The target is a HEPN domain-containing protein from Chryseobacterium.

Target sequence: MANSLDHAKHNHTLCKNLRDGNIFYDWCVTTAFYSALHYVNLKILPCKISQDTITNIKEAQQKLNSPTLHDTRLKLVKLQCDTIAKQYRWLKDHAHNARYVTYKIPVGNADKAIDFLNKIAKYCTTK

Starting nanobody, numbered sequentially along the chain: QVQLQESGGGLVQPGGSLRLSCAASGTIYDFDVLGWYRQAPGKERELVASIISRRLPKYAESVEGRFTISRDNVKNTLYLQMNSLKPEDTAMYYCRDEYTRSWGQGTQVTVSS

This is the structural model for those sequences.
């Protein structure tokens, strides 16, 4: 499996290419979220919860008694990466909407998703 | 670098079927968007069908219910099953990989009595 940075960059490139094609705004939002998900993994894991070092998201889910892996990751982002937490939440919610509620996503949402992804990428790849 | 090669086009009567194939040489990632586009003479290239990874496909309204896109990750091949073909489906058909921005050379589909 490619590492988290490789996954993040792959989805980042795919997102930009889909936007340049002007036809898949729902998939722009979706790929932006999955790119951001892999970027934040660089910062939120490993982590310490109650003296335990947690190395994967499934362990974090159990320790936080969180209902899903996506909710767990958001909690870790809020705790450790608060600067980009609102952008990450926005991406999570809008990717869910694009996948499960409607594929008719306005271009403004695709552009906002890319803007938020770029901010998250910068945060997660600089010190 | 990816090279894409379409095949399976031909001459078919209205109501007939064809199966197009797009063989890829090089790396195509599992999480990617692959698609079929077509271009009739004098018209712009237009999207026909797309699929993200192995997930839910999308179709142009004019082909929905008649065409099926699928992907074989082991053979690195994209397919388009075209049923109930109409004369307006006559076009050059191209496959595309959105990650690499690659196009194939095309395969001609002609639907004529």
């Amino acid at each position: 499996m490619a590492n988290s940075l490789d996954h993040a960059k792959h989805n980042h490139t795919l997102c930009k290419n889909l936007r340049d094609g002007n036809i898949f705004y729902d998939w722009c939002v979706t790929t932006a979220f999955y790119s951001a998900l892999h970027y934040v993994n660089l910062k939120i894991l490993p982590c310490k919860i109650s003296q335990d070092t947690i190395t994967n998201i499934k362990e974090a889910q159990q320790k936080l008694n969180s209902p899903t892996l996506h909710d767990t990751r958001l909690k870790l982002v809020k705790l450790q990466c608060d600067t980009i937490a609102k952008q990450y939440r926005w991406l999570k919610d809008h990717a869910h909407n694009a996948r499960y509620v409607t594929y008719k996503i306005p271009v403004g949402n695709a552009d906002k998703a890319i803007d938020f992804l770029n901010k998250i990428a910068k945060y997660c790849t600089t010190k | 670098q990816v090279q894409l090669q379409e095949s399976g086009g031909g001459l078919v009567q209205p109501g007939g079927s064809l199966r197009l194939s797009c063989a890829a040489s090089g790396t195509i990632y599992d999480f990617d968007v692959l698609g079929w586009y077509r271009q009739a003479p004098g018209k712009e290239r237009e999207l026909v069908a797309s699929i993200i990874s192995r997930r839910l496909p999308k179709y142009a309204e004019s082909v929905e219910g008649r065409f099926t896109i699928s992907r074989d990750n082991v053979k690195n091949t994209l397919y388009l099953q075209m049923n109930s073909l109409k004369p307006e489906d006559t076009a050059m058909y191209y496959c595309r990989d959105e990650y690499t921005r690659s196009w194939g050379q095309g395969t001609q589909v002609t639907v004529s009595s």

Nothing here was measured: every structure and every effect on binding is a computed prediction.

## Round 1

E98->F + Y99->H changed the binder's CDR3. E98 had touched target L18, Y99 had rested on target H10, T13 and L14, and both had backbone hydrogen bonds to target N17. Predicted affinity increased, and this became the parent sequence.

Those contacts survived, while F98 reached target F24 and H99 added a hydrogen bond to target H10. Binder F31 lost touch with target T31. A phenyl ring plausibly suits the nonpolar L18/F24 patch better than a carboxylate, though the replacements shared the credit.

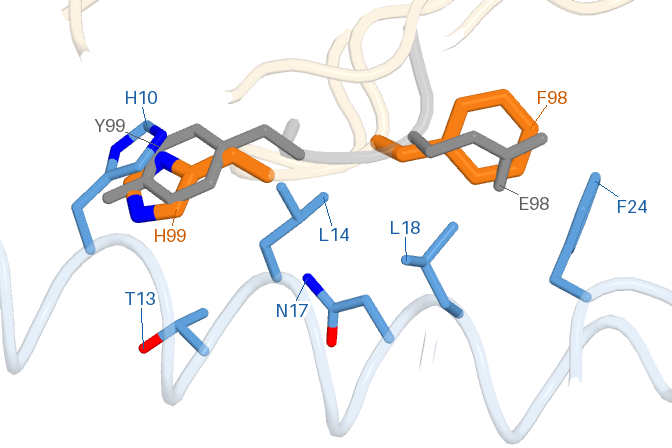
Y99->H + E98->F near target H10, L14, N17, L18 and F24, with old side chains gray, new ones orange and target residues blue. Dashes in these pictures mark polar contacts in a single prediction; the text goes by what most predictions agree on, which may be fewer bonds.

## Round 2

S50->I + K58->R altered CDR2, where both residues lay against target F24 and W27 and K58 formed a salt bridge with target D26. The result was a large predicted loss.

I50 and R58 kept these contacts, but binder F98 left target F24 and binder H99 left target L14. Extra bulk in CDR2 may have displaced CDR3.

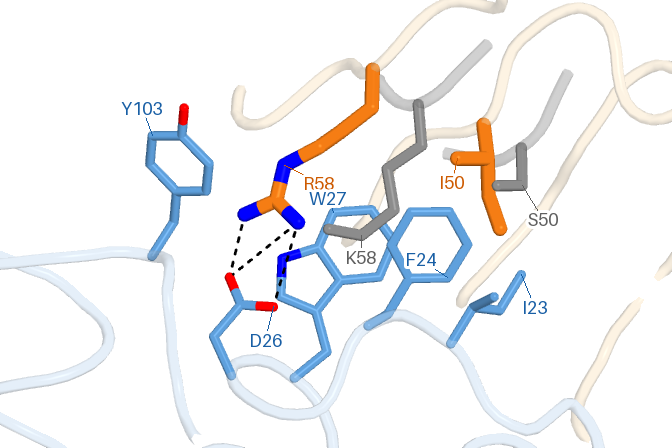
K58->R + S50->I beside target F24, D26 and W27.

## Round 3

F31->G + K58->S removed a CDR1 ring touching target Y34 and the lysine spanning target F24, W27 and D26. Predicted affinity decreased sharply.

No reliable binding arrangement emerged. Stripping packing surface from both loops, along with a salt bridge, probably left too little to position the nanobody.

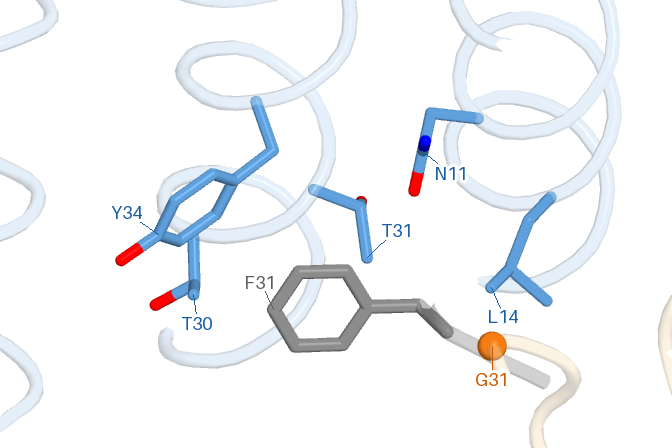
F31->G near target T30, T31 and Y34.

## Round 4

I52->V shortened a CDR2 side chain resting on target W27. This was expected to hurt considerably.

V52 still touched W27, and binder L56 joined it, but binder K58 lost target F24. The smaller residue may have let the loop settle differently, although these shifts hardly explained so large an effect.

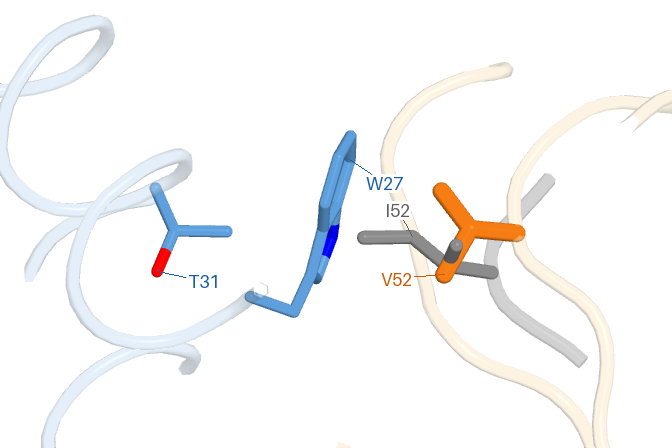
I52->V beside target W27 and T31.

## Round 5

F31->H + D32->S replaced CDR1 neighbors, the first lying against target Y34 and the second grazing target L14. A predicted loss followed.

H31 retained Y34 and made a backbone hydrogen bond to target H10, while S32 only brushed H10 and L14. Binder H99 lost its hydrogen bond to H10, and binder R55 came against target R99. That lost bond and the meeting of positive charges may have outweighed the new bond.

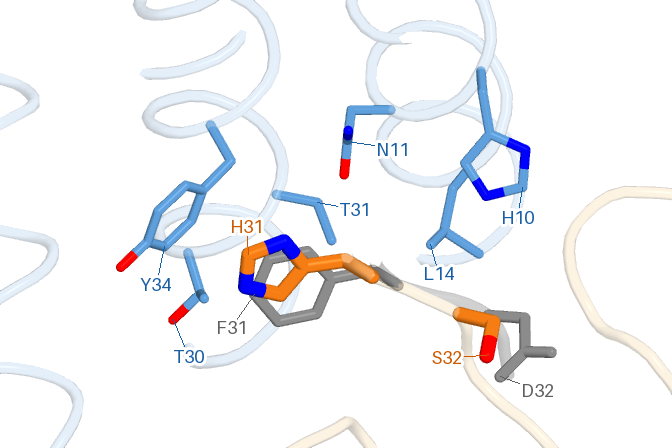
F31->H + D32->S near target H10, L14 and Y34.

## Round 6

F31->R put a long, charged side chain in place of the ring against target Y34. Predicted affinity was essentially unchanged, and the parent sequence stayed.

R31 both leaned on Y34 and hydrogen-bonded to it, suggesting that this site did not require an aromatic residue.

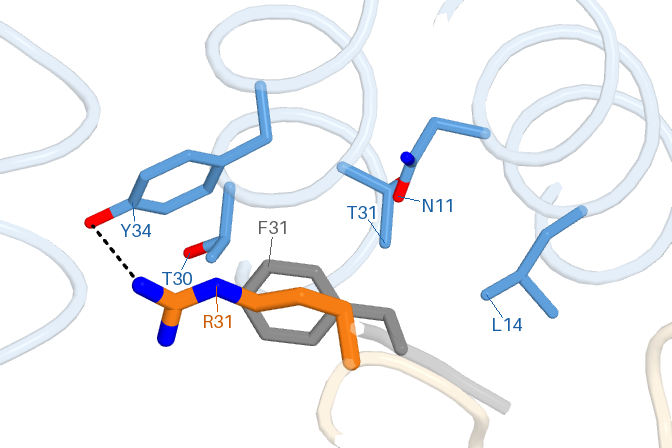
F31->R near target T30, T31 and Y34.

## Round 7

I51->L + K58->N changed a CDR2 residue that skimmed target W27 and the lysine contacting target F24, W27 and D26. The pair gave a large predicted loss.

L51 made no consistent contact, and N58 kept only F24. Binder F31 gained target W27 and T31, and binder I52 gained F24, but binder V33 lost W27 while binder L47 and F98 lost F24. The missing salt bridge and reshuffled aromatic packing were plausible causes.

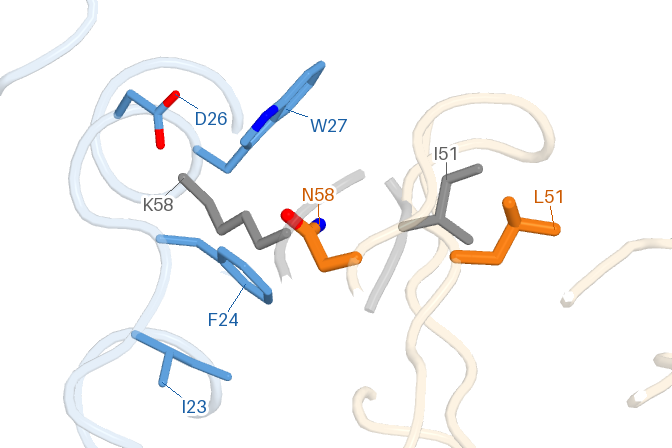
K58->N + I51->L near target F24, D26 and W27.

## Round 8

In CDR1, Y29->E + V33->A replaced a tyrosine lying on target H7 and H10 and a valine touching target L14, L18 and W27. Together they were expected to hurt badly.

The complex could not be modelled with confidence. Alanine probably underfilled the hydrophobic patch, and glutamate offered the histidines no ring to rest against, but the effects could not be separated.

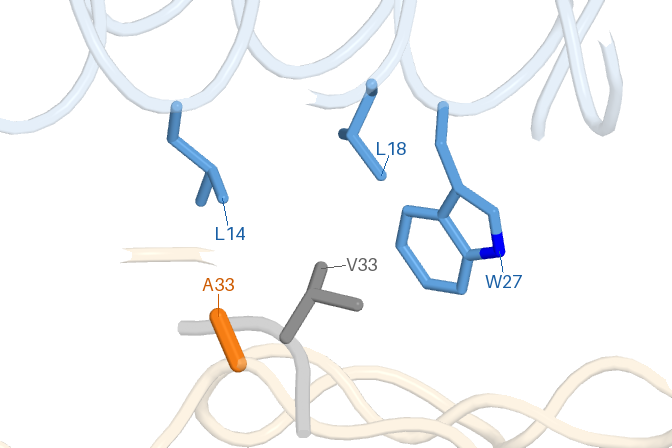
V33->A facing target L14, L18 and W27.

## Round 9

D32->L + F98->K changed a CDR1 residue barely reaching target L14 and the CDR3 ring on target L18 and F24, whose backbone bonded to target N17. Predicted affinity decreased steeply.

The variant had no dependable placement. A charge on the nonpolar patch may have been costly, although L32 could also have disturbed CDR1.

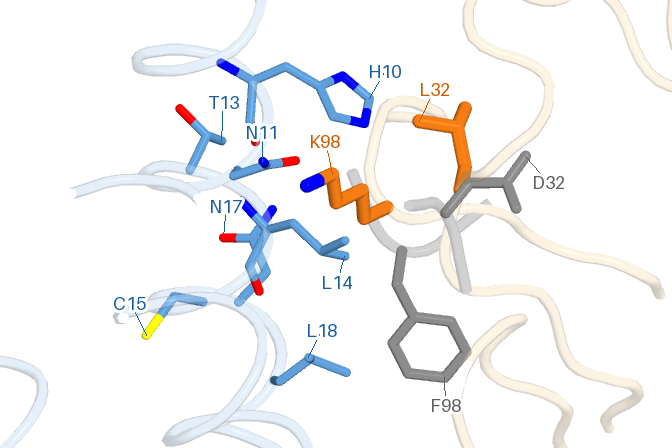
F98->K + D32->L laid onto the parent's pose, near target H10, L14, N17 and L18.

## Round 10

Y29->K + F31->W exchanged the CDR1 rings that met target H7 and H10, and target Y34, respectively. The outcome was a predicted loss.

K29 held only H10, W31 touched target T30 and Y34, and binder K58 slipped off target F24. Lysine may have covered the histidines less well, or tryptophan's bulk may have shifted the binder.

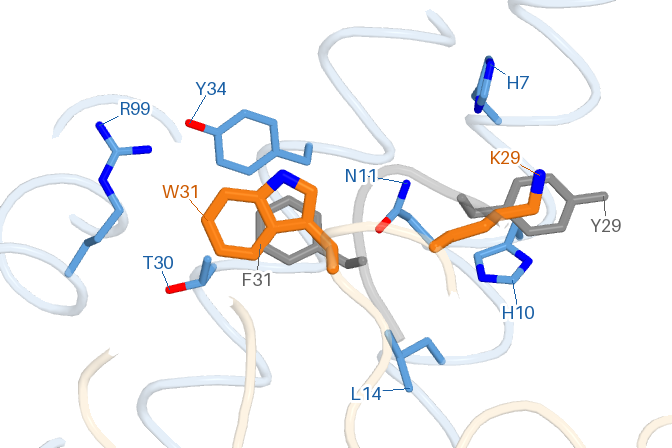
F31->W + Y29->K near target H7, H10, T30 and Y34.

## Round 11

F98->S put a small polar residue where the binder had packed against target L18 and F24 and bonded through its backbone to target N17. This alone produced a large predicted loss.

No trustworthy complex resulted. Serine could in principle make the same backbone bond, so the missing side-chain bulk was the likelier cause.

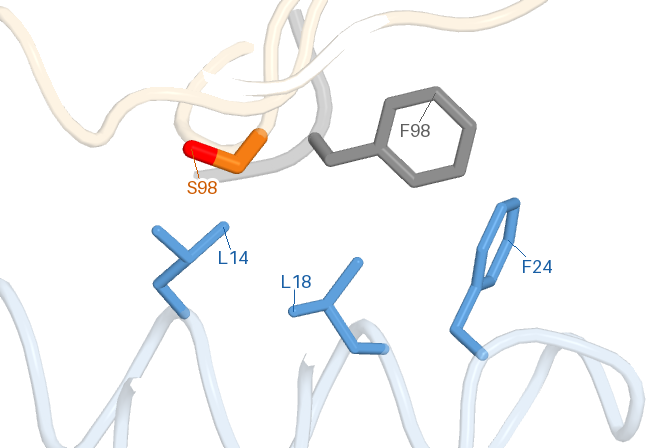
F98->S laid onto the parent's pose, near target L14, L18 and F24.

## Round 12

F31->I swapped the ring against target Y34 for a branched aliphatic side chain. It gave a predicted gain and was carried forward in the new parent sequence.

I31 touched target N11, T31 and Y34 and made a backbone hydrogen bond to target H10. Binder Y29 reached target D6, and binder D30 packed against and hydrogen-bonded to target H7. The compact isoleucine seemingly let CDR1 sit closer to the target helices.

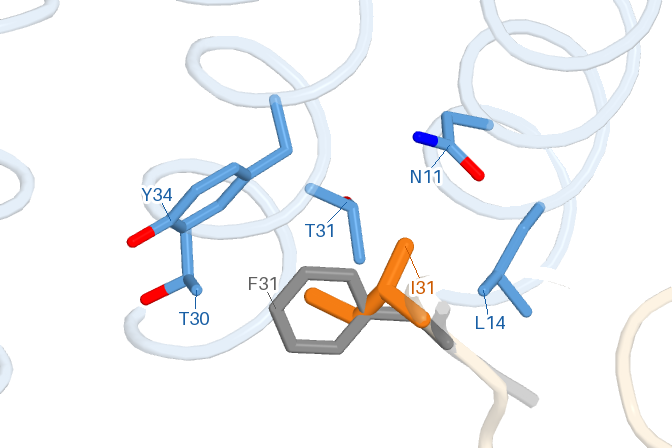
F31->I near target N11, T31 and Y34.

## Round 13

K58->N, this time alone, replaced the CDR2 lysine that lay across target F24 and W27 and paired with target D26. Predicted affinity decreased greatly.

The nanobody's position became uncertain. Asparagine lacks both lysine's reach and its charge, which may also explain much of round 7.

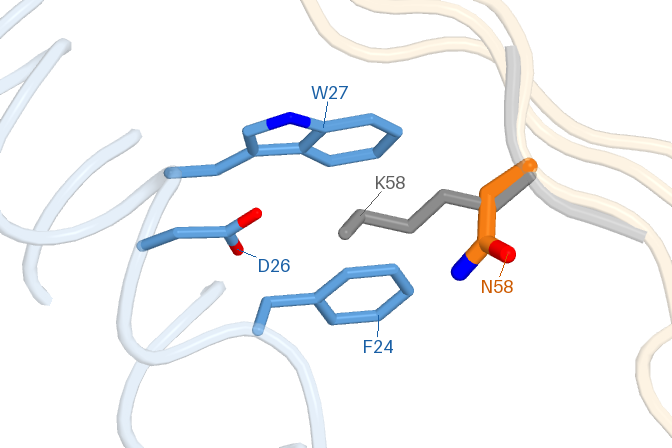
K58->N laid onto the parent's pose, near target F24, D26 and W27.

## Round 14

Y29->S + H99->L changed CDR1 and CDR3. Y29 had covered target A2, D6, H7 and H10; H99 had touched target H10, T13 and L14, hydrogen-bonding to H10 and, through its backbone, to target N17. A large predicted loss resulted.

S29 contacted only H10, now with a hydrogen bond, while L99 kept everything except its bond to H10. Binder D30 lost its hold on target H7 and N11. CDR1 probably loosened without the tyrosine, though neither replacement was tested alone.

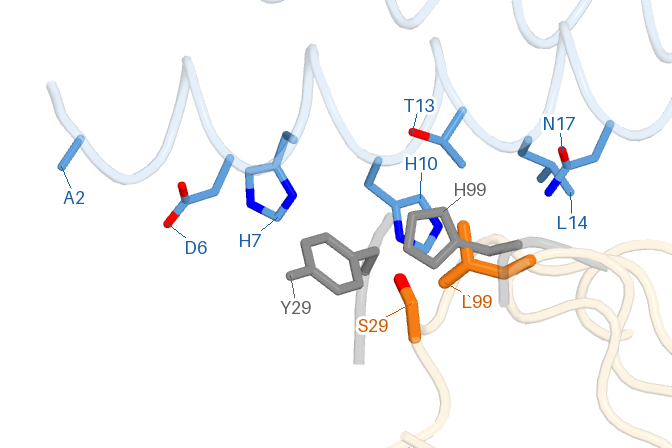
H99->L + Y29->S near target A2, D6, H7, H10 and L14.

## Round 15

I52->L rearranged the branching of a CDR2 side chain touching target W27 and T30. The predicted effect was neutral, so the parent sequence kept isoleucine.

L52 preserved both contacts. Set beside the valine result, this suggested that size mattered more here than branching.

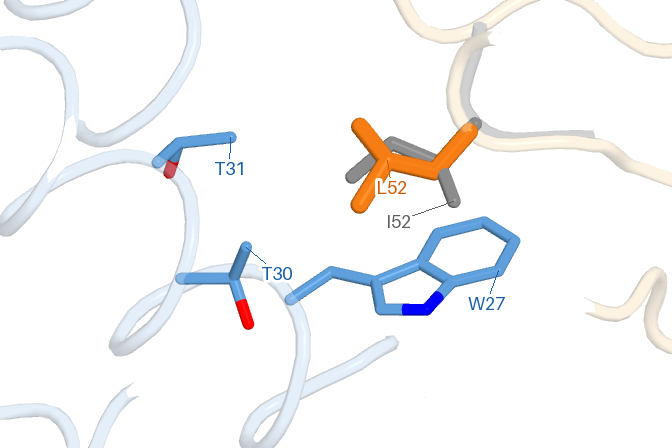
I52->L beside target W27 and T30.

## Round 16

D30->G + I52->L combined changes in CDR1 and CDR2. D30 had hydrogen-bonded to target H7, N11 and H38, and I52 had rested on target W27 and T30. The combination was expected to hurt.

G30 had no stable contact, and L52 kept only W27. Since I52->L alone had been neutral, losing the aspartate's hydrogen bonds was the probable cause.

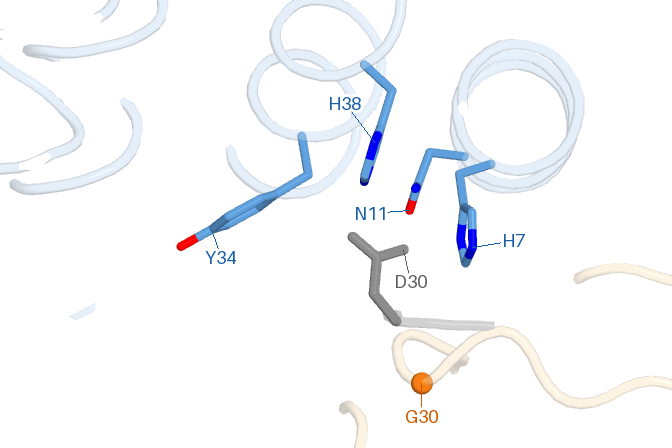
D30->G near target H7, N11 and H38.

## What the predictions favor

The best design came from round 12 and carried F31->I + E98->F + Y99->H. It showed a large predicted gain over the starting nanobody, with a confidently modelled interface.

Final sequence: QVQLQESGGGLVQPGGSLRLSCAASGTIYDIDVLGWYRQAPGKERELVASIISRRLPKYAESVEGRFTISRDNVKNTLYLQMNSLKPEDTAMYYCRDFHTRSWGQGTQVTVSS

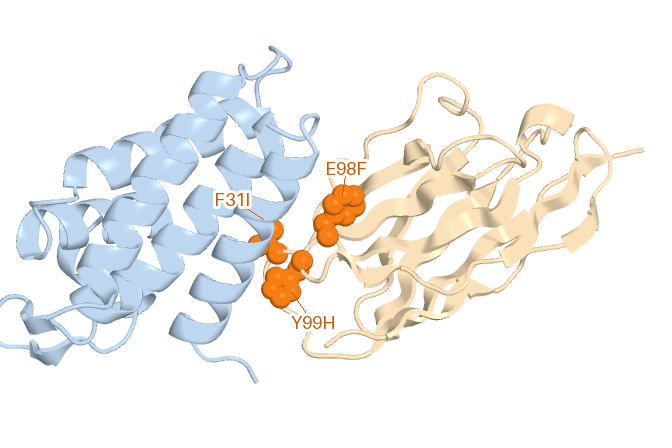
The final complex, with the target pale blue, the binder pale orange and side chains differing from the start as orange spheres.

The predictions favor covering the target's hydrophobic L14, L18, F24 and W27 with well-fitted side chains: a large nonpolar ring at binder 98 and isoleucine or leucine at 52, supported by V33, S50 and framework L47. Binder 58 is best served by lysine, whose chain crosses the aromatic rings and whose charge meets target D26.

Around target H7, H10, N11 and H38, they favor binder Y29 for packing and D30 and H99 for hydrogen bonds, although the evidence for each came from paired replacements. Binder 31 prefers compact isoleucine against target T31 and Y34, while arginine merely matched phenylalanine. CDR3 also holds target N17 through its backbone, and binder R101 pairs with target D20.

The predictions argue most clearly against valine at binder 52, asparagine at 58 and serine at 98. Enlarging 50 and 58 together, or trimming 29, 30 or 33 alongside other changes, was also expected to hurt.